# Side-chain changes in a minibinder against a DksA/TraR zinc finger protein

A lone tryptophan sits in a loop of the target, a DksA/TraR C4-type zinc finger domain-containing protein from Actinomycetota. With the isoleucine and proline before it, it forms a nonpolar patch beside helices rich in charged residues.

Target sequence: MGHDDVRPVLESTRDTLVAELAELTAAPRDPMAAVSFGKRVGEGTAQAVERITQVDAARKLDAKLHDVERALAKLDEGTYGVCDSCSESIALERLETIPWAVLCVACASRR

The starting design was a helical minibinder of 72 residues: IEELRRRYERQGNQIALRIFAVLRRRAAERGRTLADYEERLDRAFDRYESRGIQDDDAAAIFLLAEALRVVQ

Computed backbone of the complex, before any changes:
């Protein structure tokens, strides 16, 4: 019941994350291409900040993608909704809010 | 509360929108609507926004806990 339409949501989320990660990991290749009419003061600093921000964003998206893929695997295993860490049930409201949740609130908070 | 919902919709904040759906369902189970909880829900969402939580999972955990305490 609770997962009869969750698989399409997880699959769509996975596909979106893959595309976003591909876009983020491609962006550092050409960080200077947007400056077509010369240099601006502080451009090197702005570029460095953008690169650090992109790395952090990519790490966060990759962690989410891992959770989404794990949630899909749990649907196949029959363990969707069971916390991977403590084996307690994940609250229904949590799964409705974050369909890719693989840990209960307590375990997610310790991670 | 409806203006806050519309703002989150314009921002594409899917987690907040899903929390609204959860809250509507819970209120309906008690024969009520979100309007019955408006002031307390507004305060819960203000607390959430003032925390400035960046991690999506942590944000969802905090907001859901605060909002479900109101619509219990």
């Amino acid at each position: 019941m609770g997962h009869d339409d969750v698989r399409p949501v997880l699959e769509s989320t996975r596909d979106t994350l893959v595309a976003e990660l591909a876009e983020l990991t491609a962006a550092p290749r050409d960080p200077m291409a947007a400056v077509s009419f010369g240099k601006r003061v502080g451009e090197g600093t702005a570029q460095a900040v953008e690169r650090i921000t992109q790395v952090d964003a990519a790490r966060k998206l990759d962690a989410k993608l891992h959770d989404v893929e794990r949630a899909l695997a749990k649907l196949d295993e029959g363990t969707y909704g069971v916390c991977d860490s403590c084996s307690e049930s994940i609250a229904l409201e949590r799964l409705e809010t974050i369909p890719w949740a693989v840990l209960c609130v307590a375990c997610a908070s310790r991670r | 509360i409806e203006e806050l919902r519309r703002r989150y919709e314009r921002q594409g904040n899917q987690i907040a929108l899903r929390i609204f759906a959860v809250l509507r369902r819970r209120a309906a189970e008690r024969g009520r609507t979100l309007a019955d909880y408006e002031e307390r829900l507004d305060r819960a969402f203000d607390r959430y926004e003032s925390r400035g939580i960046q991690d999506d999972d942590a944000a969802a955990i905090f907001l859901l806990a605060e909002a479900l305490r109101v619509v219990q």

All structures and outcomes here were computed rather than measured, with the effect of each change inferred from a model's assessment of the predicted interface.

At the start, binder helix 2 lay against the target's E93, E96, T97 and P99, while helix 4 met the target's E93, R94, I98 and V105. Each variant was made from the best design so far and compared with it.

## D57Y

Tyrosine replaced the binder's D57, which formed a salt bridge from helix 4 to the target's R94. The variant was far less likely to bind, by the model, and was dropped. No reliable pose emerged, but the lost charge and the bulky ring were both plausible causes.

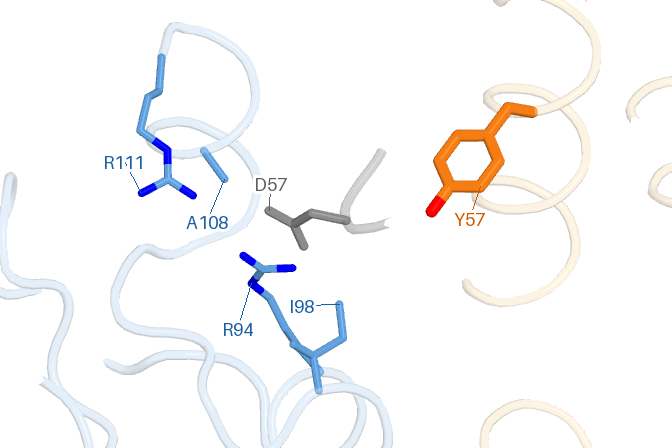
D57Y laid onto the earlier design's pose near target R94 and I98, with the old side chain gray, the new one orange and target residues blue. The close-ups each come from a single predicted structure, whose polar contacts are dashed; only those that persist from model to model count as bonds in the text.

## L68R

The binder's L68, on helix 4, rested against the target's E93 and was changed to arginine. This was predicted to weaken binding, so leucine stayed. The model could not place the variant with confidence. Arginine might seem a natural partner for glutamate, but leucine may have been covering the nonpolar stem of that side chain.

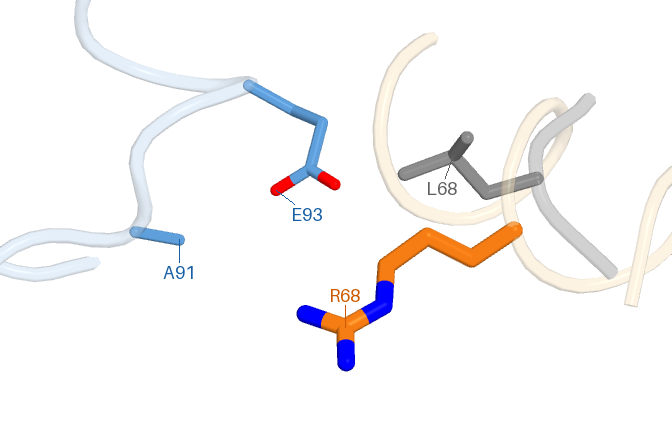
L68R overlaid on the earlier pose, with target A91 and E93.

## I15N and L68H

Asparagine replaced I15 of binder helix 2, which only grazed the target's T97, and histidine replaced L68, next to the target's E93. The modelled interface deteriorated sharply, and neither change was kept. There was no dependable pose to inspect. Both changes made nonpolar positions more polar, and their effects could not be separated.

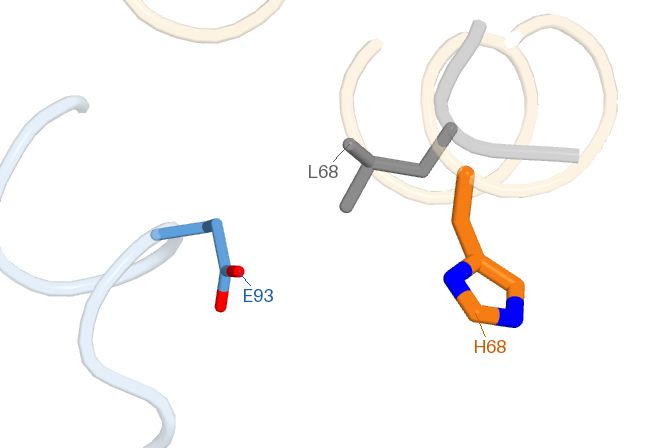
L68H superimposed on the earlier pose beside target E93.

## R18M

On binder helix 2, R18 lay across the target's T97 and P99. Changing it to methionine was predicted to weaken binding greatly, and arginine was retained. The variant's placement was uncertain. Since methionine is also long and flexible, the result suggested that arginine's charged, hydrogen-bonding tip mattered.

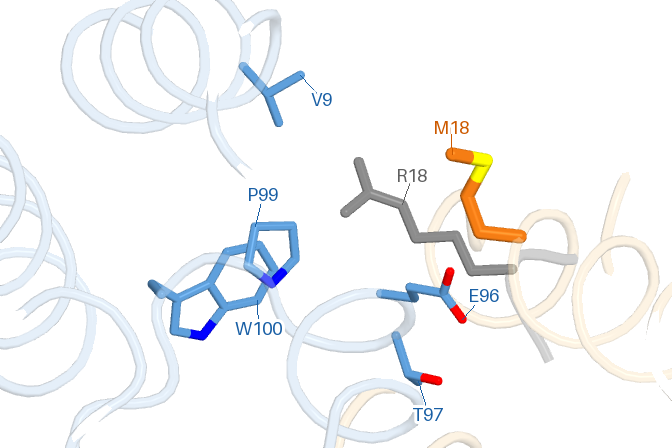
R18M laid onto the earlier pose, with target E96, T97, P99 and W100.

## R25V

The binder's R25, further along helix 2, made a salt bridge with the target's E96 and was changed to valine. By the model, binding became much less likely, and the change was discarded. No clear pose was found, though a short, uncharged valine could hardly have replaced that pairing.

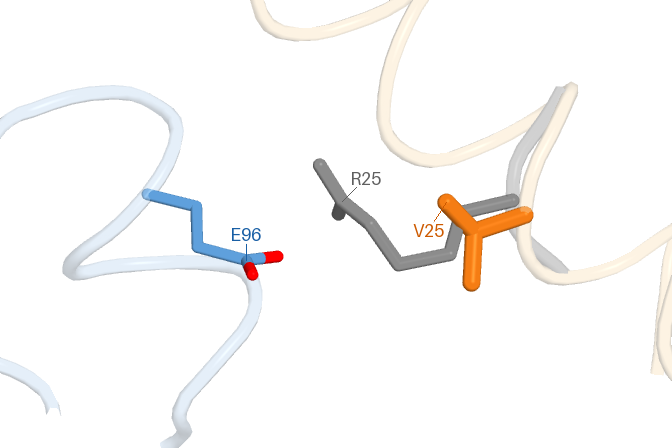
R25V overlaid on the earlier pose next to target E96.

## R25N and I61Q

This variant put asparagine in place of the binder's R25, the partner of target E96, and glutamine in place of I61, which touched target V105 from helix 4. The modelled interface became far worse, and the starting design stood. With no trustworthy pose, loss of the arginine's charge was a reasonable suspect, but the glutamine's share remained unknown.

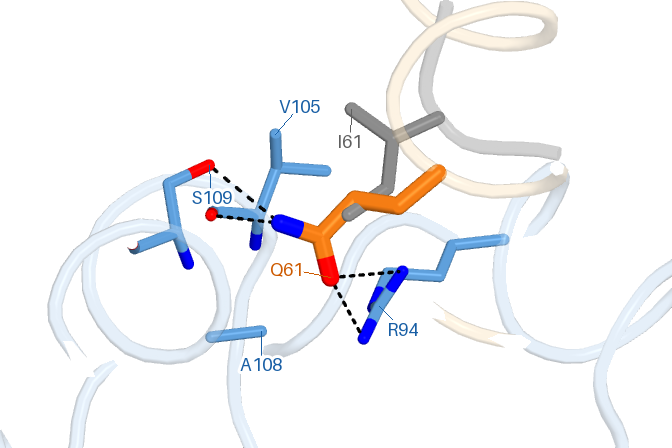
I61Q with target R94, V105, A108 and S109.

## R25A and L64A

Alanines replaced the binder's R25, paired with target E96, and L64, which leaned on target E93 from helix 4. Together they were predicted to weaken binding severely and were set aside. The model settled on no arrangement. Trimming these side chains probably sacrificed both charge pairing and packing.

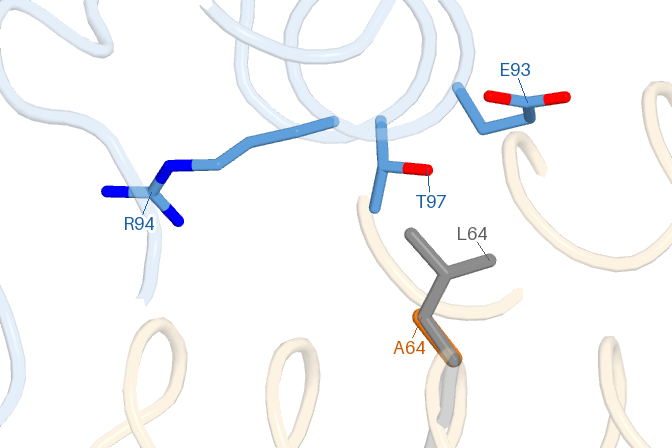
L64A placed on the earlier pose, with target E93, R94 and T97.

## I61D

The binder's I61, in contact with the target's V105, was changed to aspartate. The modelled interface improved, and this variant became the best design so far.

D61 formed a salt bridge with the target's R94 while still touching V105. The binder's D57 gave up its own bridge to R94 and hydrogen-bonded to the target's W100, although this left it near the like charge of target D67. The binder's I15 also settled against W100. The gain may have come from this wider rearrangement, in which a new acid took over the arginine and freed its neighbour for the tryptophan.

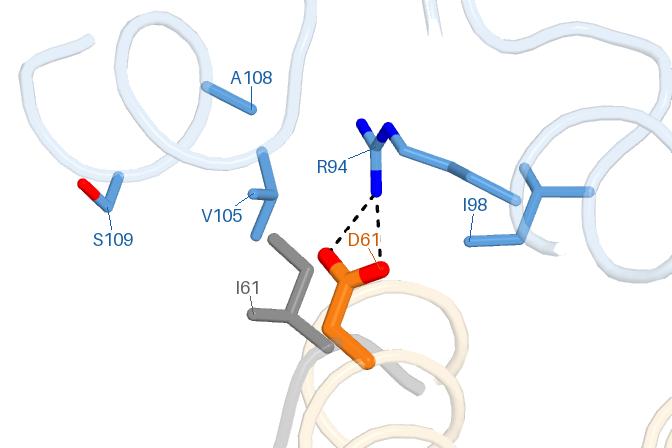
I61D among target R94, I98 and V105.

## D56E

D56, on binder helix 4, had no lasting contact with the target and was lengthened to glutamate. The change was predicted to strengthen binding and was carried forward with I61D. E56 made a salt bridge with the target's K64, probably because the extra methylene group brought the same negative charge within reach.

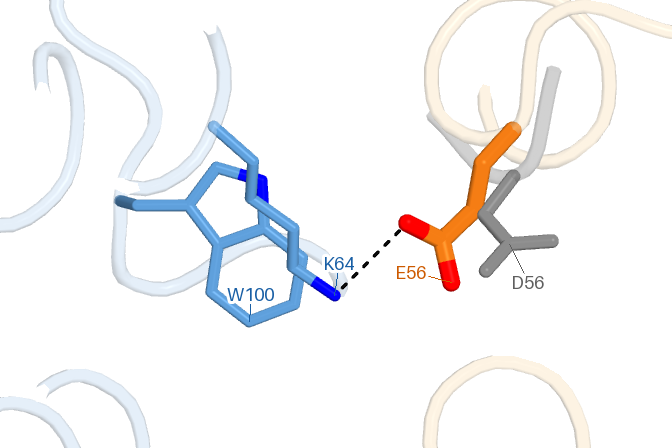
D56E with target K64 and W100.

## A16V and D42L

Valine replaced A16 on binder helix 2, and leucine replaced D42 on helix 3. Neither original residue touched the target consistently. The variant was more likely to bind, by the model, and both changes joined the best design so far.

The new residues made no steady contact either, and the binder's R18 stopped packing against target T97, so the contacts did not explain the gain. An effect on the binder's own fold was possible, but neither change could be credited alone.

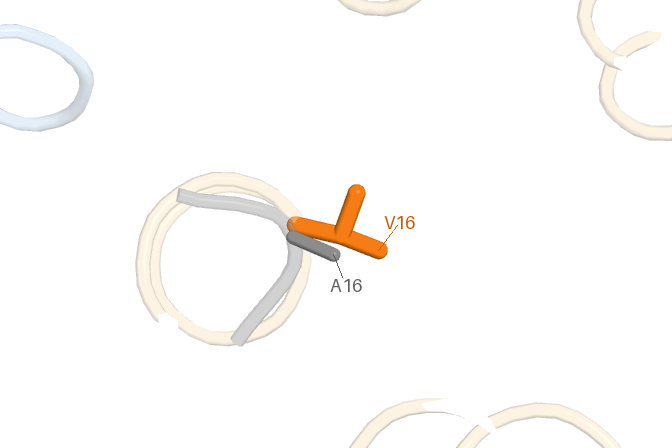
A16V, with no target residue close enough to be drawn.

## D57S and L64Q

The binder's D57, by then touching target I98 and hydrogen-bonded to W100 near D67, became serine. Its L64, against target E93, became glutamine. The modelled interface deteriorated greatly, and the pair was rejected.

S57 only brushed I98. Q64 still touched E93, hydrogen-bonded to its backbone, and both packed against and hydrogen-bonded to target T97. Meanwhile, the binder's R18 traded a hydrogen bond to the T97 backbone for simple packing. The new polar contacts apparently could not make up for those lost.

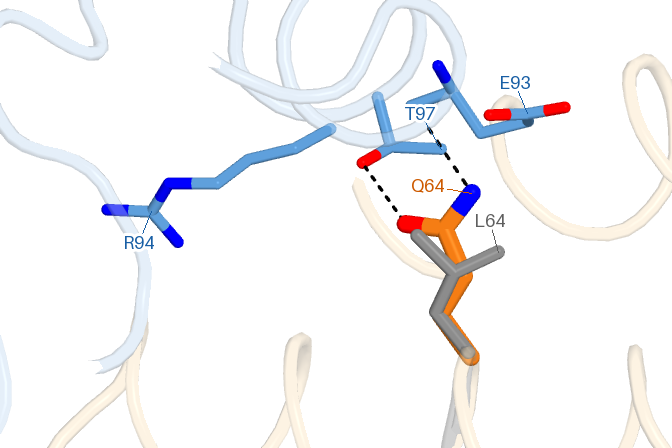
L64Q beside target E93, R94 and T97.

## D61I

The binder's D61, salt-bridged to the target's R94, was returned to isoleucine. Predicted binding was about the same, and aspartate stayed.

I61 packed against target R94 and V105. The binder's D57 regained its bridge to R94 and left target D67 and I98, while binder I15 picked up I98. Binder R18 again swapped its backbone hydrogen bond for packing on target T97. These shifts may have offset one another, suggesting that aspartate's earlier advantage depended on the rest of the sequence.

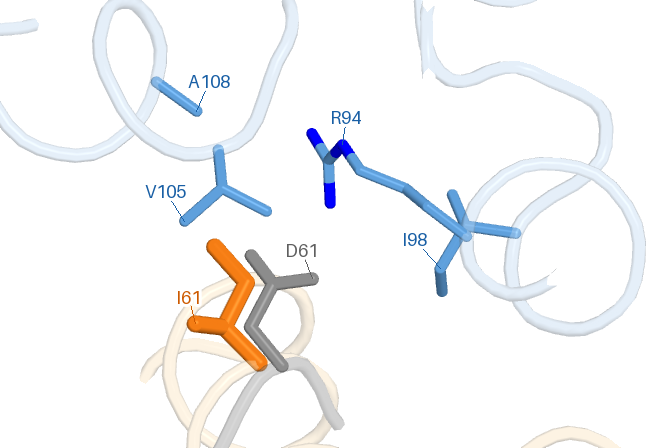
D61I with target R94, I98, V105 and A108.

## I1V and I53L

The binder's I1 and I53, loop residues without stable target contacts, became valine and leucine respectively. The modelled interface was essentially unchanged, and neither change was adopted. The new side chains also stayed out of steady contact, which probably explained why such conservative swaps mattered little.

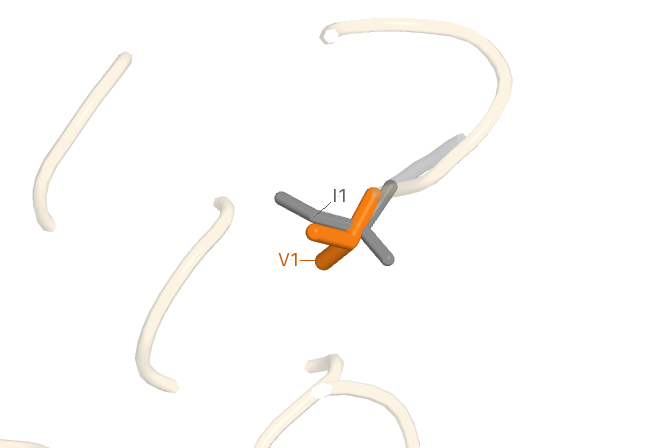
I1V, with no target residue near enough to show.

## A60F

The small A60 of binder helix 4 sat against the target's I98 and was changed to phenylalanine. By the model, the variant was much less likely to bind, so alanine remained. No pose could be assigned reliably. A space suited to a methyl group probably had no room for an aromatic ring.

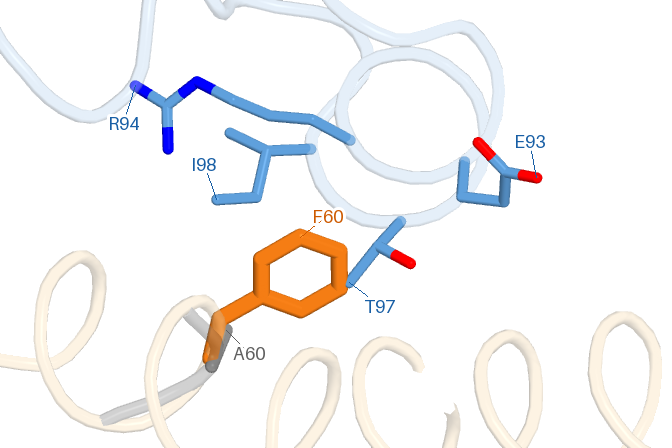
A60F laid onto the earlier pose among target E93, R94, T97 and I98.

## E56D

The binder's E56, paired with the target's K64, was shortened back to aspartate. This was predicted to weaken binding, and glutamate was kept. D56 held no steady contact with the target, supporting the idea that this position needed reach as well as charge.

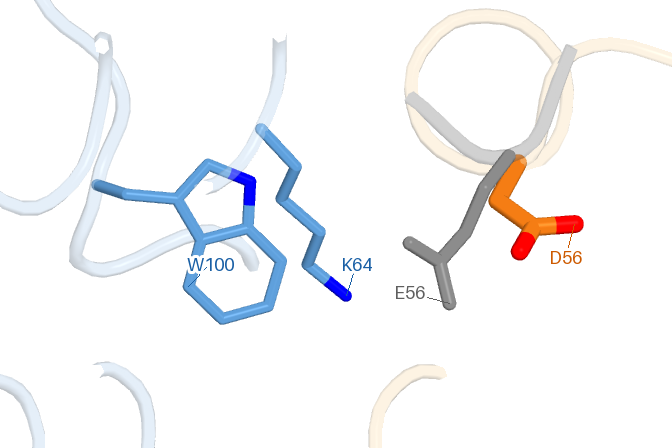
E56D near target K64 and W100.

## R18L

Leucine replaced the binder's R18, which hydrogen-bonded to the backbone of target T97 and rested on P99. The modelled interface deteriorated markedly, and the change was dropped. L18 packed against T97 but kept neither the hydrogen bond nor the proline contact. As with methionine, a nonpolar side chain seemed unable to do arginine's job.

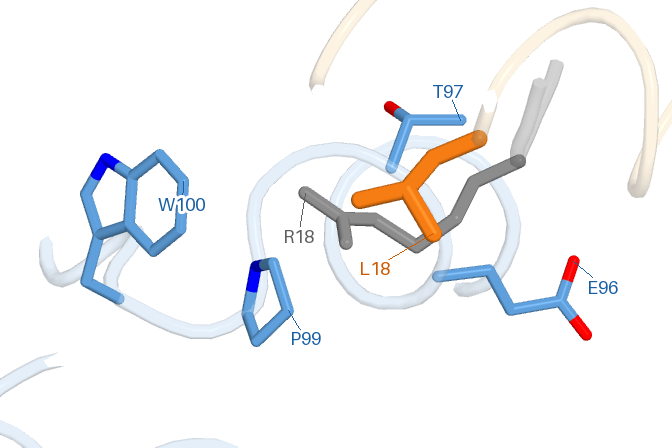
R18L with target E96, T97, P99 and W100.

## R18P and E56D

Proline replaced the binder's R18, which engaged target T97 and P99, and aspartate replaced E56, the partner of target K64. Binding became far less likely, by the model, and the best design so far was retained.

P18 touched T97, D56 lost the salt bridge, and the binder's I15 came away from target W100. E56D had already been unfavorable alone, and proline probably added to the damage by removing arginine's contacts and straining helix 2.

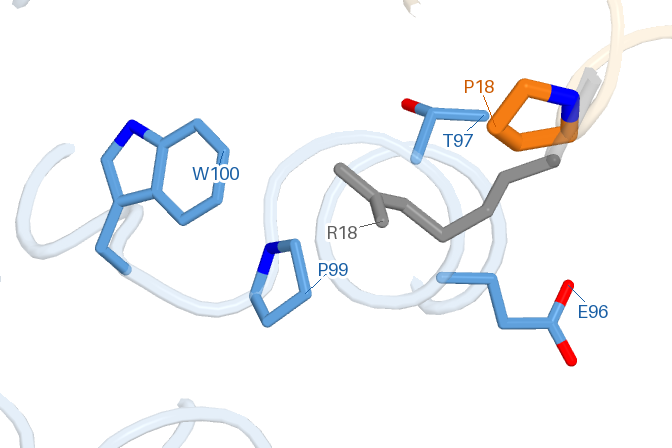
R18P beside target E96, T97, P99 and W100.

## R25W and A60F

The binder's R25, bridged to target E96, became tryptophan, while its A60, against target I98, became phenylalanine. The combination was predicted to weaken binding drastically and was not kept. It yielded no convincing pose. Because A60F alone had caused a large loss, this variant said little about the tryptophan.

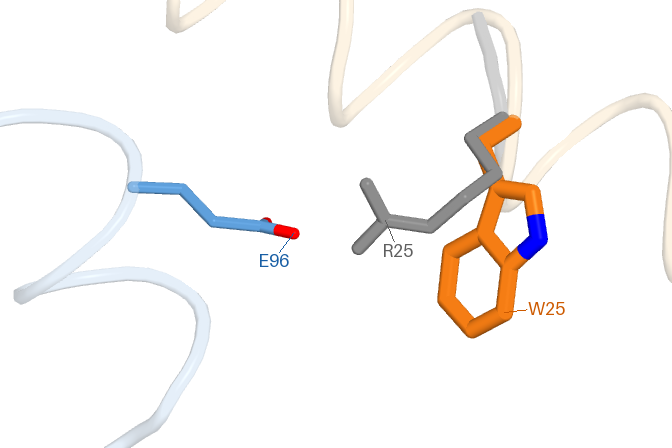
R25W overlaid on the earlier pose near target E96.

## L64N

The binder's L64, packed against the target's E93, was changed to asparagine. The modelled interface deteriorated steeply, and leucine stayed. N64 hydrogen-bonded to target T97 but lost the E93 contact, while binder R18 exchanged its bond to the T97 backbone for packing. The same exchange had accompanied Q64, hinting that an amide here disturbed the arginine's hold on T97.

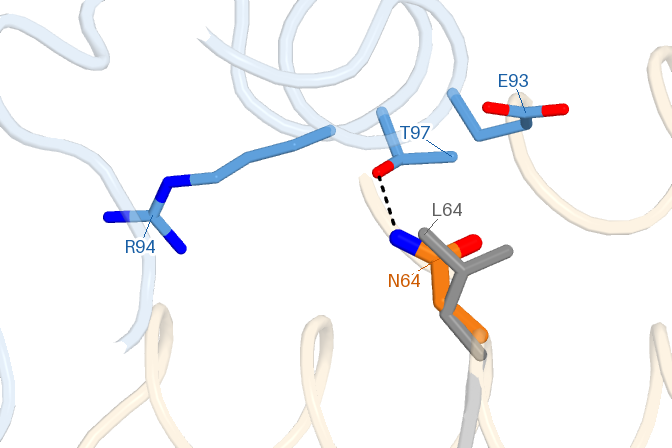
L64N with target E93, R94 and T97.

## The final design

The best design overall carried A16V, D42L, D56E and I61D. By the model, it was far more likely to bind than the start, and its interface was predicted with confidence.

Final sequence: IEELRRRYERQGNQIVLRIFAVLRRRAAERGRTLADYEERLLRAFDRYESRGIQDEDAAADFLLAEALRVVQ

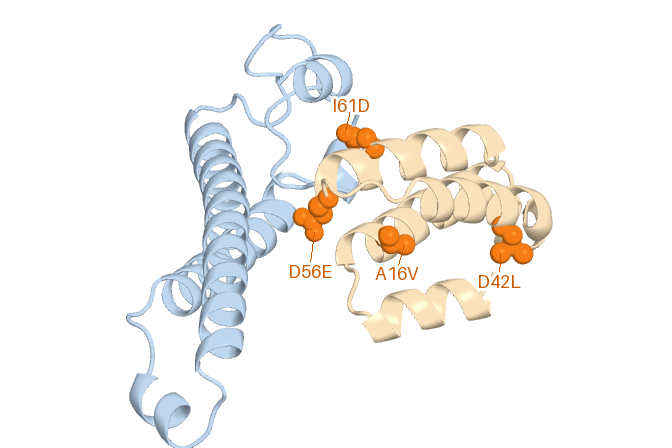
The whole final complex, with the target pale blue, the binder pale orange and the side chains that differ from the start as orange spheres.

## What this target wants from a binder

On binder helix 2, the predictions favored arginine at position 18, to meet the target's T97 backbone and P99, and at position 25, to pair with target E96. The nonpolar binder residues I15, I19 and V22 covered the target's W100, T97, E93 and E96, though none was changed alone.

On helix 4, they favored glutamate at 56 to reach target K64, aspartate at 57 beside target W100, a small alanine at 60 against target I98, and leucines at 64 and 68 along target E93. Aspartate at 61 supplied a partner for target R94, although isoleucine did about as well in the final sequence, where binder D57 could take that role. Away from the interface, the binder's V16 and L42 were favored as a pair.

The changes to avoid, by these predictions, were replacing the arginine at 18 or 25, shortening the acid at 56, putting an aromatic ring at 57 or 60, and making 64 or 68 polar, even when that offered a new hydrogen bond.